Client: The target is 5-formyltetrahydrofolate cyclo-ligase from Azospirillaceae: MTAASSRTHDASLVPAAATGPDPVAPHPSAEEAARAAKKSVRTSARRVRAALELDRAAASKALADNFLDTLPKITDGLAPVGLTVAFYWPVGDEIDPRPLMHRAVATGIKGALPVCQAKGLPLLFRRWWPGTLLSPDIMGVPAPMEEAAPGGGAVVPDVVLVPLLAFDRRGRRLGYGAGFYDRTLAQLRRERAIQAVGIAFADQELDKVPCDAHDQALDWIVTERYAVRAGQRPKR

The starting design is a 71-residue minibinder: MTEKERQKLFEKAVKSIYRIAKMEVENGDITTQEEYDQALKERLKKLEKIMKEGTLQDLMDFFNDLLKKYV

The predicted pose of the binder on its target:
């Protein structure tokens, strides 16, 4: 069975330039080309991630090492006690952060998981600890049950782990298309300093991820092979 | 798990199935009415079996499988 290894990496060939200047095109046709470009890259990125030939359990353990080793830099030296970190529950072929989650909580970090409230709304975050009962949220993603903690367990995180399909070294990321993390990061960043940490396999890196004005950038990227602060060109 | 809790979970799961299918249409992964109808039929049938005979873990695995195409 070799179908899983059949992939394209030519998402950059999206025909935005094919629309040309000659037609008086409504803004929807340019907008449609941009959406098609992102959709094409998502399709190829999913296939690349699914086809990765590596020990995924070992990758999850290495991810945990890299994240915890880097966390002091991410938080400017704040101690784990008193930090709230929003993890994610792994779905599909996402790198599994559960070894990271358990080890983080063991250092005194307060854990949380995202909960989808409704399409178009930001995620909320509920307290999570080993043994928290989970059930599918409105999008089918495992999330802490409201009944698991007094008051529903709602929290505001200091650090948010962001799952993704692709990323680049500038901190651009390609999500799943529903915009939950972009809305959530925009909201959190208006209210407080937070750190957005992209979590992925190293091979999900692209030279340049397509983005638009509403996309929220990552502050850090952590993979099973490295951890880096998302770079921007140095200001002069 | 009580019968009331199980009923709430079932209703939530049905809504999730419809939302996932809607996203698949928006993504272009489902392109015809026939695909949409068949996907819903298959998923609701599996959900009913899980709710009668399965565990909470079976339900989580069911949604994990559905979300693979989207995630």
């Amino acid at each position: 069975m070799t179908a899983a290894s059949s992939r394209t990496h030519d998402a950059s060939l999206v025909p935005a330039a094919a629309t040309g200047p000659d037609p008086v095109a409504p803004h929807p046709s340019a907008e449609e080309a941009a959406r098609a470009a992102k959709k094409s890259v998502r399709t190829s990125a999913r296939r690349v991630r699914a086809a990765l030939e590596l020990d995924r359990a070992a990758a999850s353990k290495a991810l945990a090492d890299n994240f915890l080793d880097t966390l002091p830099k991410i938080t400017d030296g704040l101690a784990p006690v008193g930090l709230t970190v929003a993890f994610y529950w792994p779905v599909g072929d996402e790198i599994d952060p559960r070894p990271l989650m358990h080890r983080a909580v063991a250092t005194g970090i307060k854990g949380a998981l995202p909960v989808c409230q409704a399409k178009g709304l930001p995620l909320l975050f509920r307290r999570w600890w080993p043994g928290t009962l989970l059930s599918p949220d409105i999008m089918g993603v495992p999330a802490p049950m409201e009944e698991a903690a007094p008051g529903g367990g709602a929290v505001v995180p200091d650090v948010v782990l962001v799952p993704l399909l692709a990323f680049d070294r500038r901190g651009r990321r390609l999500g799943y298309g529903a915009g939950f993390y972009d809305r959530t990061l925009a909201q959190l960043r208006r209210e407080r300093a937070i750190q957005a940490v992209g979590i992925a396999f190293a091979d999900q890196e692209l030279d340049k991820v397509p983005c638009d004005a509403h996309d929220q950038a990552l502050d850090w990227i952590v993979t099973e092979r490295y951890a880096v602060r998302a770079g921007q060109r140095p200001k002069r | 798990m009580t019968e009331k809790e199980r009923q709430k979970l079932f209703e939530k799961a049905v809504k999730s199935i419809y939302r996932i299918a809607k996203m698949e249409v928006e993504n272009g992964d489902i392109t015809t009415q026939e695909e949409y109808d068949q996907a819903l039929k298959e998923r609701l049938k599996k959900l009913e079996k899980i709710m009668k005979e399965g565990t909470l873990q079976d339900l989580m695995d069911f949604f994990n499988d559905l979300l693979k195409k989207y995630v």

How does it sit?

Consultant: The structures and binding effects here are all computed, not measured. On binder helix 1, Lys12, Ser16 and Arg19 hydrogen-bond along the target's Ser135 to Ile138, while Glu26 forms a salt bridge with target Lys119. On helix 3, Leu59, Met60, Phe63 and Leu67 cover a surface around the target's Pro136, Gly140 and Val91. The binder's tail reaches target Arg46 and Arg49. This design is our first template.

Client: What are L9Y and F63Y together likely to do to binding?

Consultant: Likely diminish it. In the template, Leu9 on helix 1 only grazes target Ser135 and Pro136, while Phe63 rests on target Pro136 and Gly140. The variant has no reliable pose, so the cause is unclear, and neither change can be blamed alone.

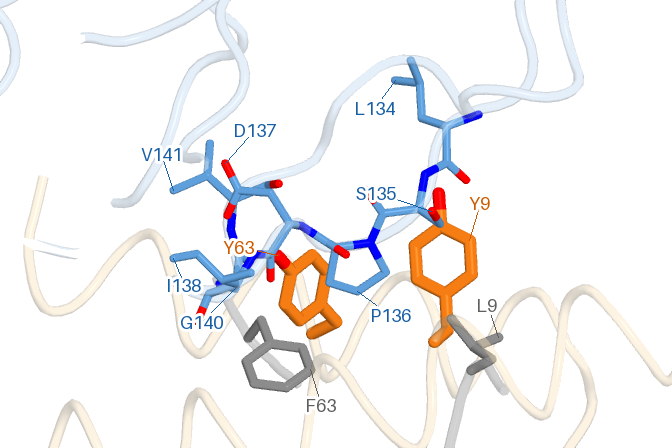
L9Y and F63Y are laid onto the template's pose near target Pro136 and Gly140, with old side chains gray, new ones orange and target residues blue. Only one of the repeated predictions is pictured each time, with dashes for its possible hydrogen bonds; the text counts only contacts that most of the models share.

Client: I'm tempted to drop L67F. Would I miss a better binder?

Consultant: No, predicted binding declines. The binder's Leu67 fits against target Val91, Gly140 and Val141. A rigid ring may be too bulky there, but the variant cannot be placed with confidence.

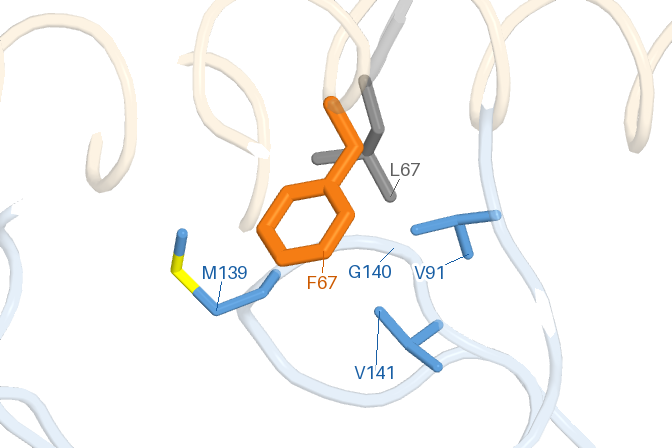
L67F is shown with target Val91, Gly140 and Val141.

Client: Does S16R do anything to binding at all?

Consultant: Yes, it is predicted to weaken it. The binder's small Ser16 hydrogen-bonds to the backbone of target Asp137 and Ile138. Arginine may not fit so close to the chain, though there is no dependable pose to confirm that.

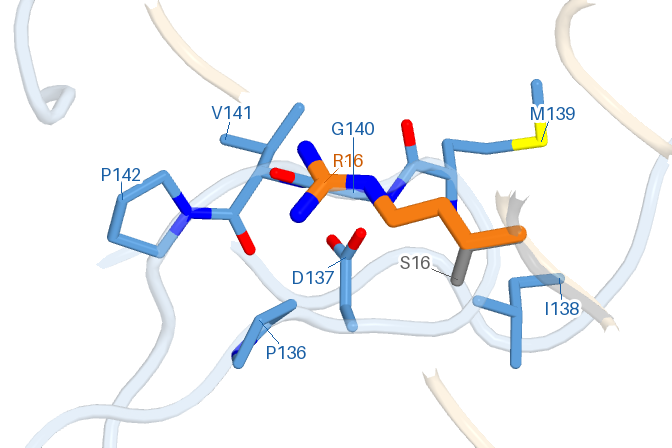
S16R is laid onto the template's pose beside target Asp137 and Ile138.

Client: Sort K68N for me: stronger binder, weaker binder, or no change?

Consultant: Weaker, as modelled. Lys68 on binder helix 3 lies against target Gly92. The shorter asparagine might not reach, but the variant's placement is uncertain.

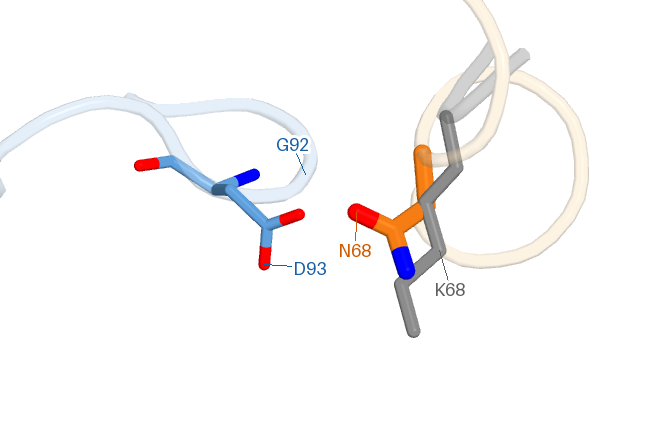
K68N is shown with target Gly92 and Asp93.

Client: Does N27D cost us anything?

Consultant: No, predicted binding holds. Asn27 on binder helix 1 makes a backbone hydrogen bond to target Lys39, whereas aspartate hardly meets it, so that bond seems dispensable. The starting design remains the template.

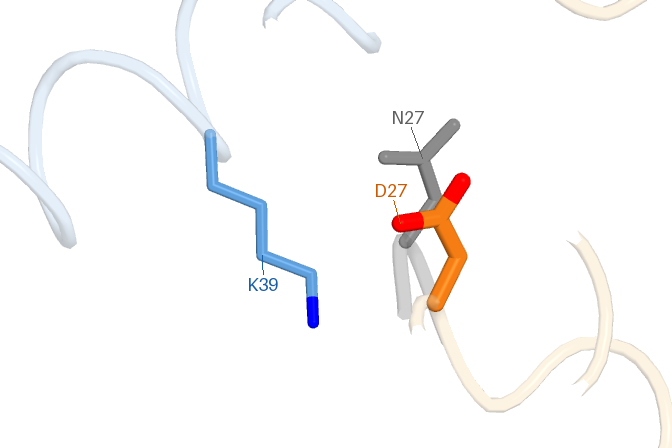
N27D is shown with target Lys39.

Client: Is M60F favourable or unfavourable for binding?

Consultant: Favourable, by a large predicted margin. On binder helix 3, Phe60 covers the same target residues as methionine: Leu134, Ser135, Pro136 and Pro142. Aromatic rings stack well against prolines, so a broad, rigid face plausibly fills this patch better than a flexible chain. Binder Leu9 also settles onto target Pro136, although Lys12 loses its bond to that proline's backbone. This variant becomes the template.

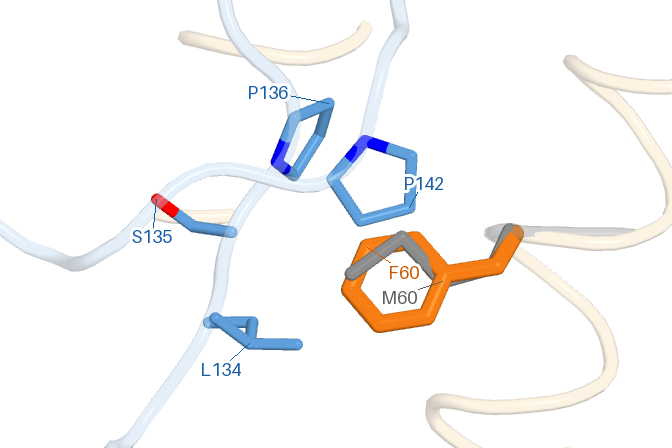
M60F is shown with target Leu134, Ser135, Pro136 and Pro142.

Client: What are R19F and K22E likely to do?

Consultant: Likely enhance binding. Both are on binder helix 1. In this template Arg19 leans only on target Ile138, while phenylalanine also reaches target Ala118, Lys119 and Met139. Position 22 makes no lasting contact either way. Wider nonpolar packing is a plausible cause, but the changes aren't separated. Both enter the template.

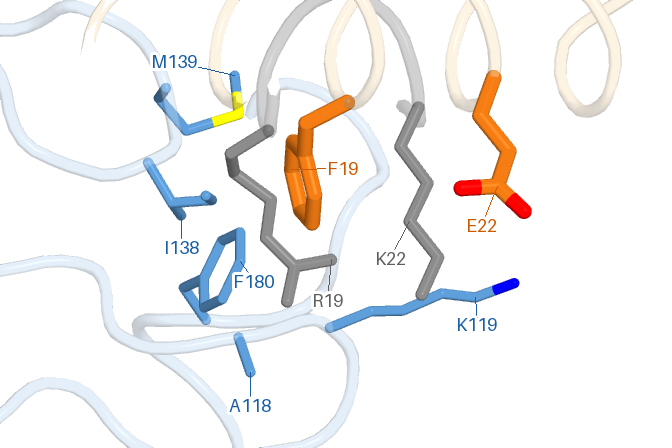
R19F and K22E are shown with target Ala118, Lys119, Ile138 and Met139.

Client: Would dropping D37I with N64L mean missing a better binder?

Consultant: No, predicted binding falls sharply. Binder Asn64 touches target Val91 and hydrogen-bonds to the Gly92 backbone. Leucine's side chain cannot make that bond and moves to target Trp89 and Pro142, while binder Leu59 and Phe63 leave target Pro136. Position 37, on helix 2, stays off the target. Losing a polar anchor may unseat helix 3, though D37I could contribute.

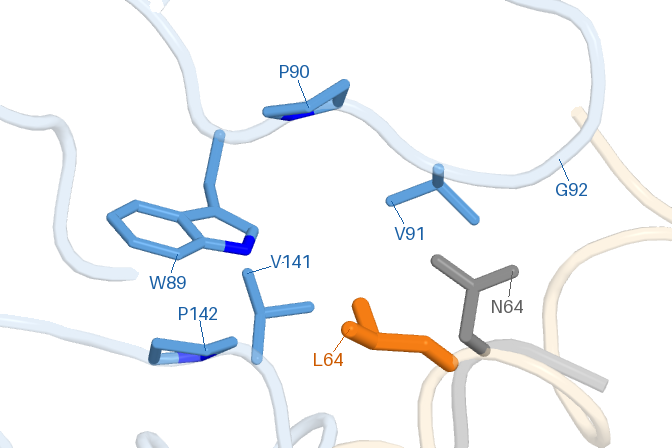
N64L is shown with target Trp89, Val91, Gly92 and Pro142.

Client: Does Y36L do anything to binding?

Consultant: Not really, it is computed as neutral. Neither residue at this helix 2 position steadily touches the target. The template keeps tyrosine.

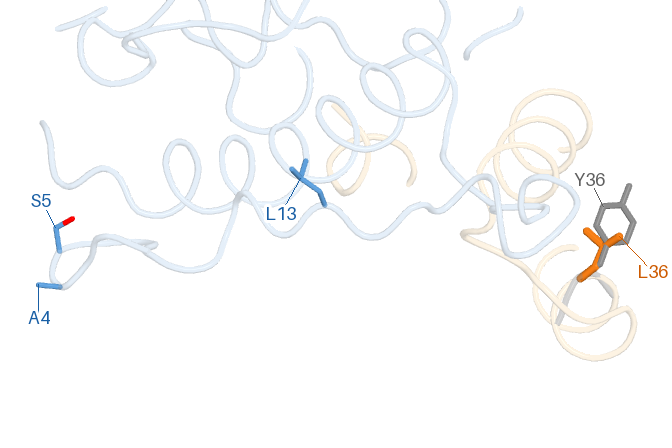
Y36L is shown with target Ala4, Ser5 and Leu13.

Client: Which bin for Q33F: stronger, weaker, or no change?

Consultant: Weaker, by prediction. Position 33 on binder helix 2 has no stable target contact before or after, so the contacts don't explain the loss.

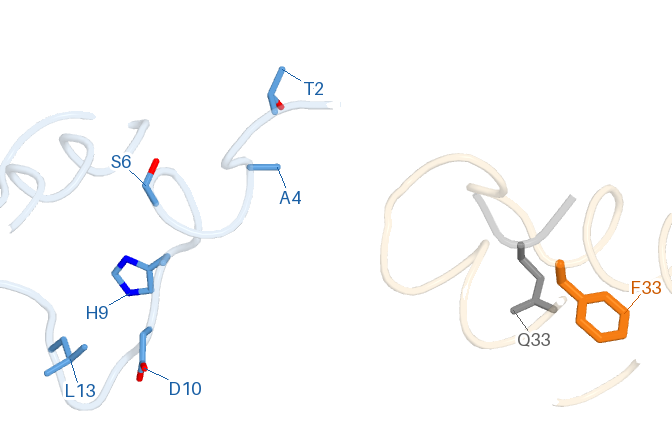
Q33F is shown with target His9, Asp10 and Leu13.

Client: Is there any cost to T32S?

Consultant: None is expected. This binder loop position stays small and polar, without a persistent target contact. Threonine stays in the template.

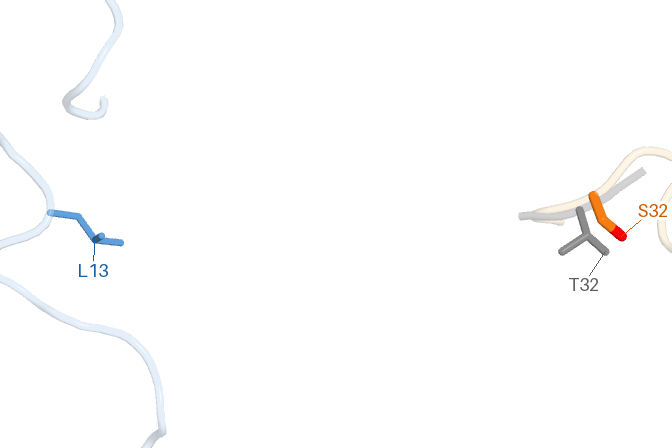
T32S is shown with target Leu13.

Client: Is A21L favourable or unfavourable?

Consultant: Neither, it looks neutral in the prediction. Although on binder helix 1, position 21 doesn't engage the target with either side chain. The change isn't carried forward.

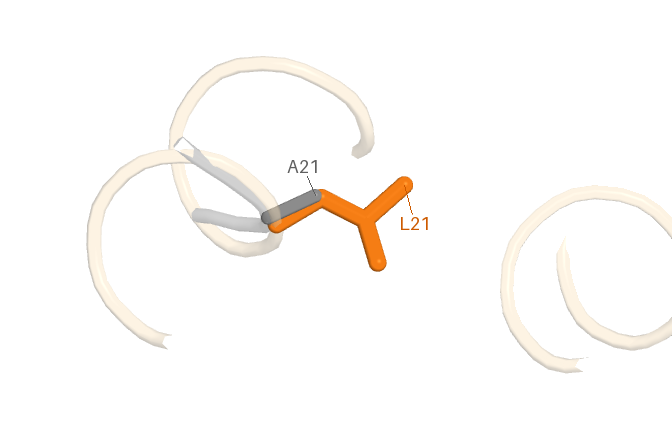
A21L is shown with no target residue close enough to draw.

Client: What's F63N likely to do to binding?

Consultant: Likely diminish it. Binder Phe63 covers target Pro136 and Gly140. Asparagine keeps Gly140 and hydrogen-bonds to its backbone, but gives up Pro136, as does binder Leu59. New hydrogen bonds, here and elsewhere, apparently don't repay the lost packing on proline.

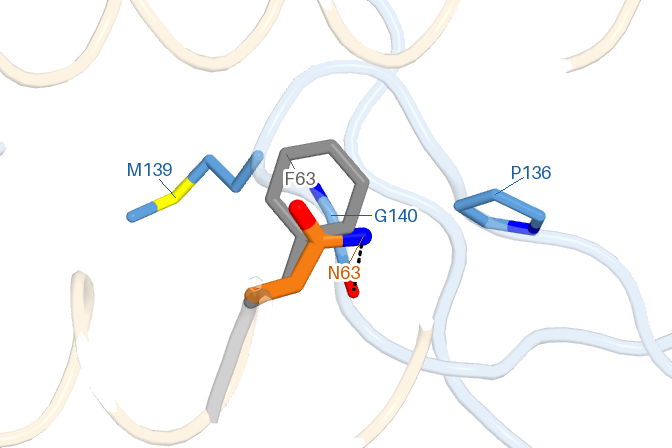
F63N is shown with target Pro136, Met139 and Gly140.

Client: If I leave out V71E, do I miss a better binder?

Consultant: No, modelled binding is far weaker. The binder's terminal Val71 nestles against target Val91, Glu94 and Tyr176. Glutamate gains a salt bridge to target Arg49, but of that packing keeps only Tyr176, and it lies near the target's negative Asp93. Repulsion and lost packing probably outweigh the bridge.

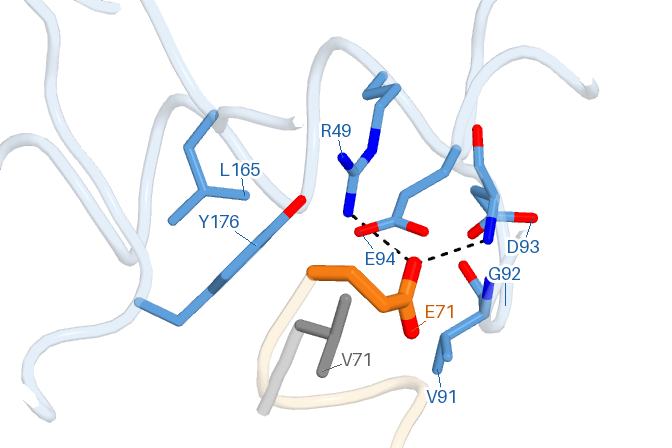
V71E is shown with target Arg49, Val91, Asp93 and Tyr176.

Client: Does L9I affect binding at all?

Consultant: Yes, it is predicted to strengthen it. Binder Leu9 touches target Pro136, whereas isoleucine meets target Met145. Binder Glu5 also gains packing with target Leu133, and binder Lys8 with target Met145 and Glu147. Branching nearer the backbone may seat this end of helix 1 better. Ile9 joins the template.

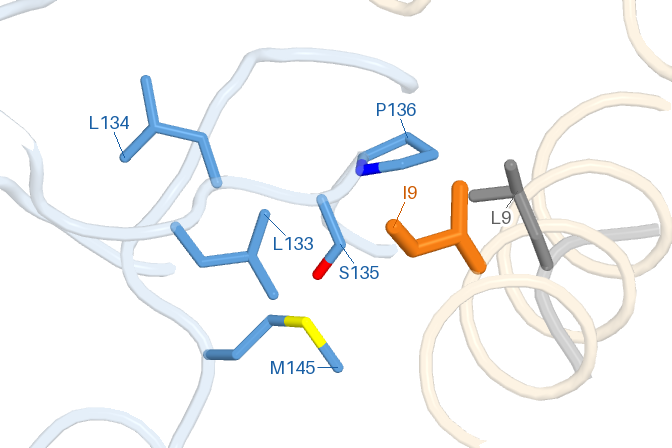
L9I is shown with target Leu133, Pro136 and Met145.

Client: How would you sort K8I with E26D?

Consultant: No change in predicted binding. On helix 1, Ile8 still touches target Met145 and Glu147 but loses lysine's salt bridge to Glu147. Binder Lys12 picks up that pairing, perhaps compensating, and Asp26 preserves the bridge to target Lys119. Neither change is kept.

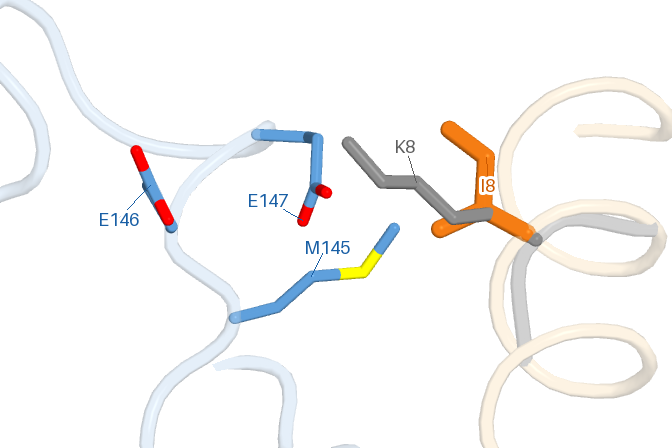
K8I is shown with target Met145, Glu146 and Glu147.

Client: Does A13L cost us anything?

Consultant: Yes, a great deal of predicted binding. Ala13 on binder helix 1 just brushes target Pro136. Leucine presses against it, while binder Glu5 and Lys8 lose their packing with target Leu133, Met145 and Glu147. The extra bulk may lever that end of the helix away.

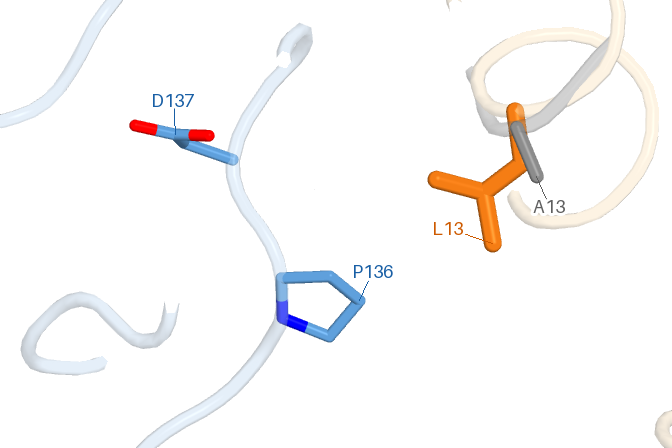
A13L is shown near target Pro136 and Asp137, with the old binder laid onto the new pose.

Client: Is K8I with N64D favourable or unfavourable?

Consultant: Neither, the pair is modelled as neutral. Binder Ile8 again keeps its packing while Lys12 takes over the bridge to target Glu147. Binder Asp64 loses contact with target Val91 but retains the hydrogen bond to the Gly92 backbone. Set beside the leucine variant, that suggests the bond matters. The template stands.

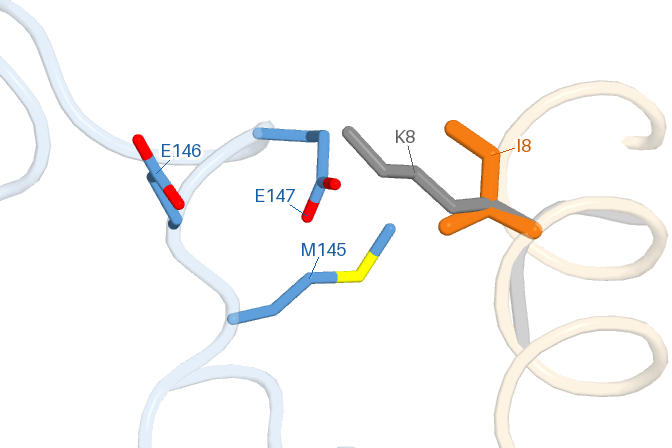
K8I is shown beside target Met145 and Glu147.

Client: Which design ranks best overall?

Consultant: The one carrying L9I, R19F, K22E and M60F: MTEKERQKIFEKAVKSIYFIAEMEVENGDITTQEEYDQALKERLKKLEKIMKEGTLQDLFDFFNDLLKKYV

It is predicted to bind far better than the start, with a confidently modelled interface.

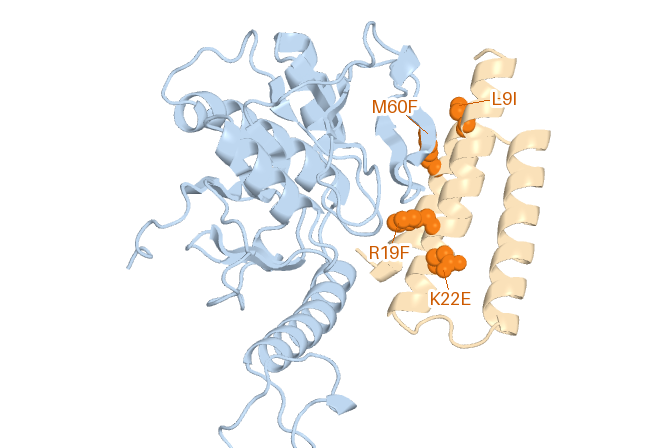
The whole final complex has the target in pale blue, the binder in pale orange, and side chains that differ from the start as orange spheres.

Client: So what does this target want from a binder?

Consultant: The predictions favour well-fitted nonpolar cover over the target's stretch from Leu133 to Met145. On the binder, that means phenylalanine at 60 and 63 against target Pro136, isoleucine at 9 against target Met145, and probably a ring at 19 over target Ile138 and Met139. Around target Val91, they favour the binder's aliphatic Leu67 and Val71, with Lys68 retained and, apparently, a hydrogen-bonding side chain at 64. Either acidic residue at 26 can pair with target Lys119.

They disfavour bulk at binder positions 13 and 16, a ring at 67, glutamate at 71, and trading the packing at 63 for a hydrogen bond. Changes made solely away from the interface offer no predicted gain, and Q33F suggests they can still do harm.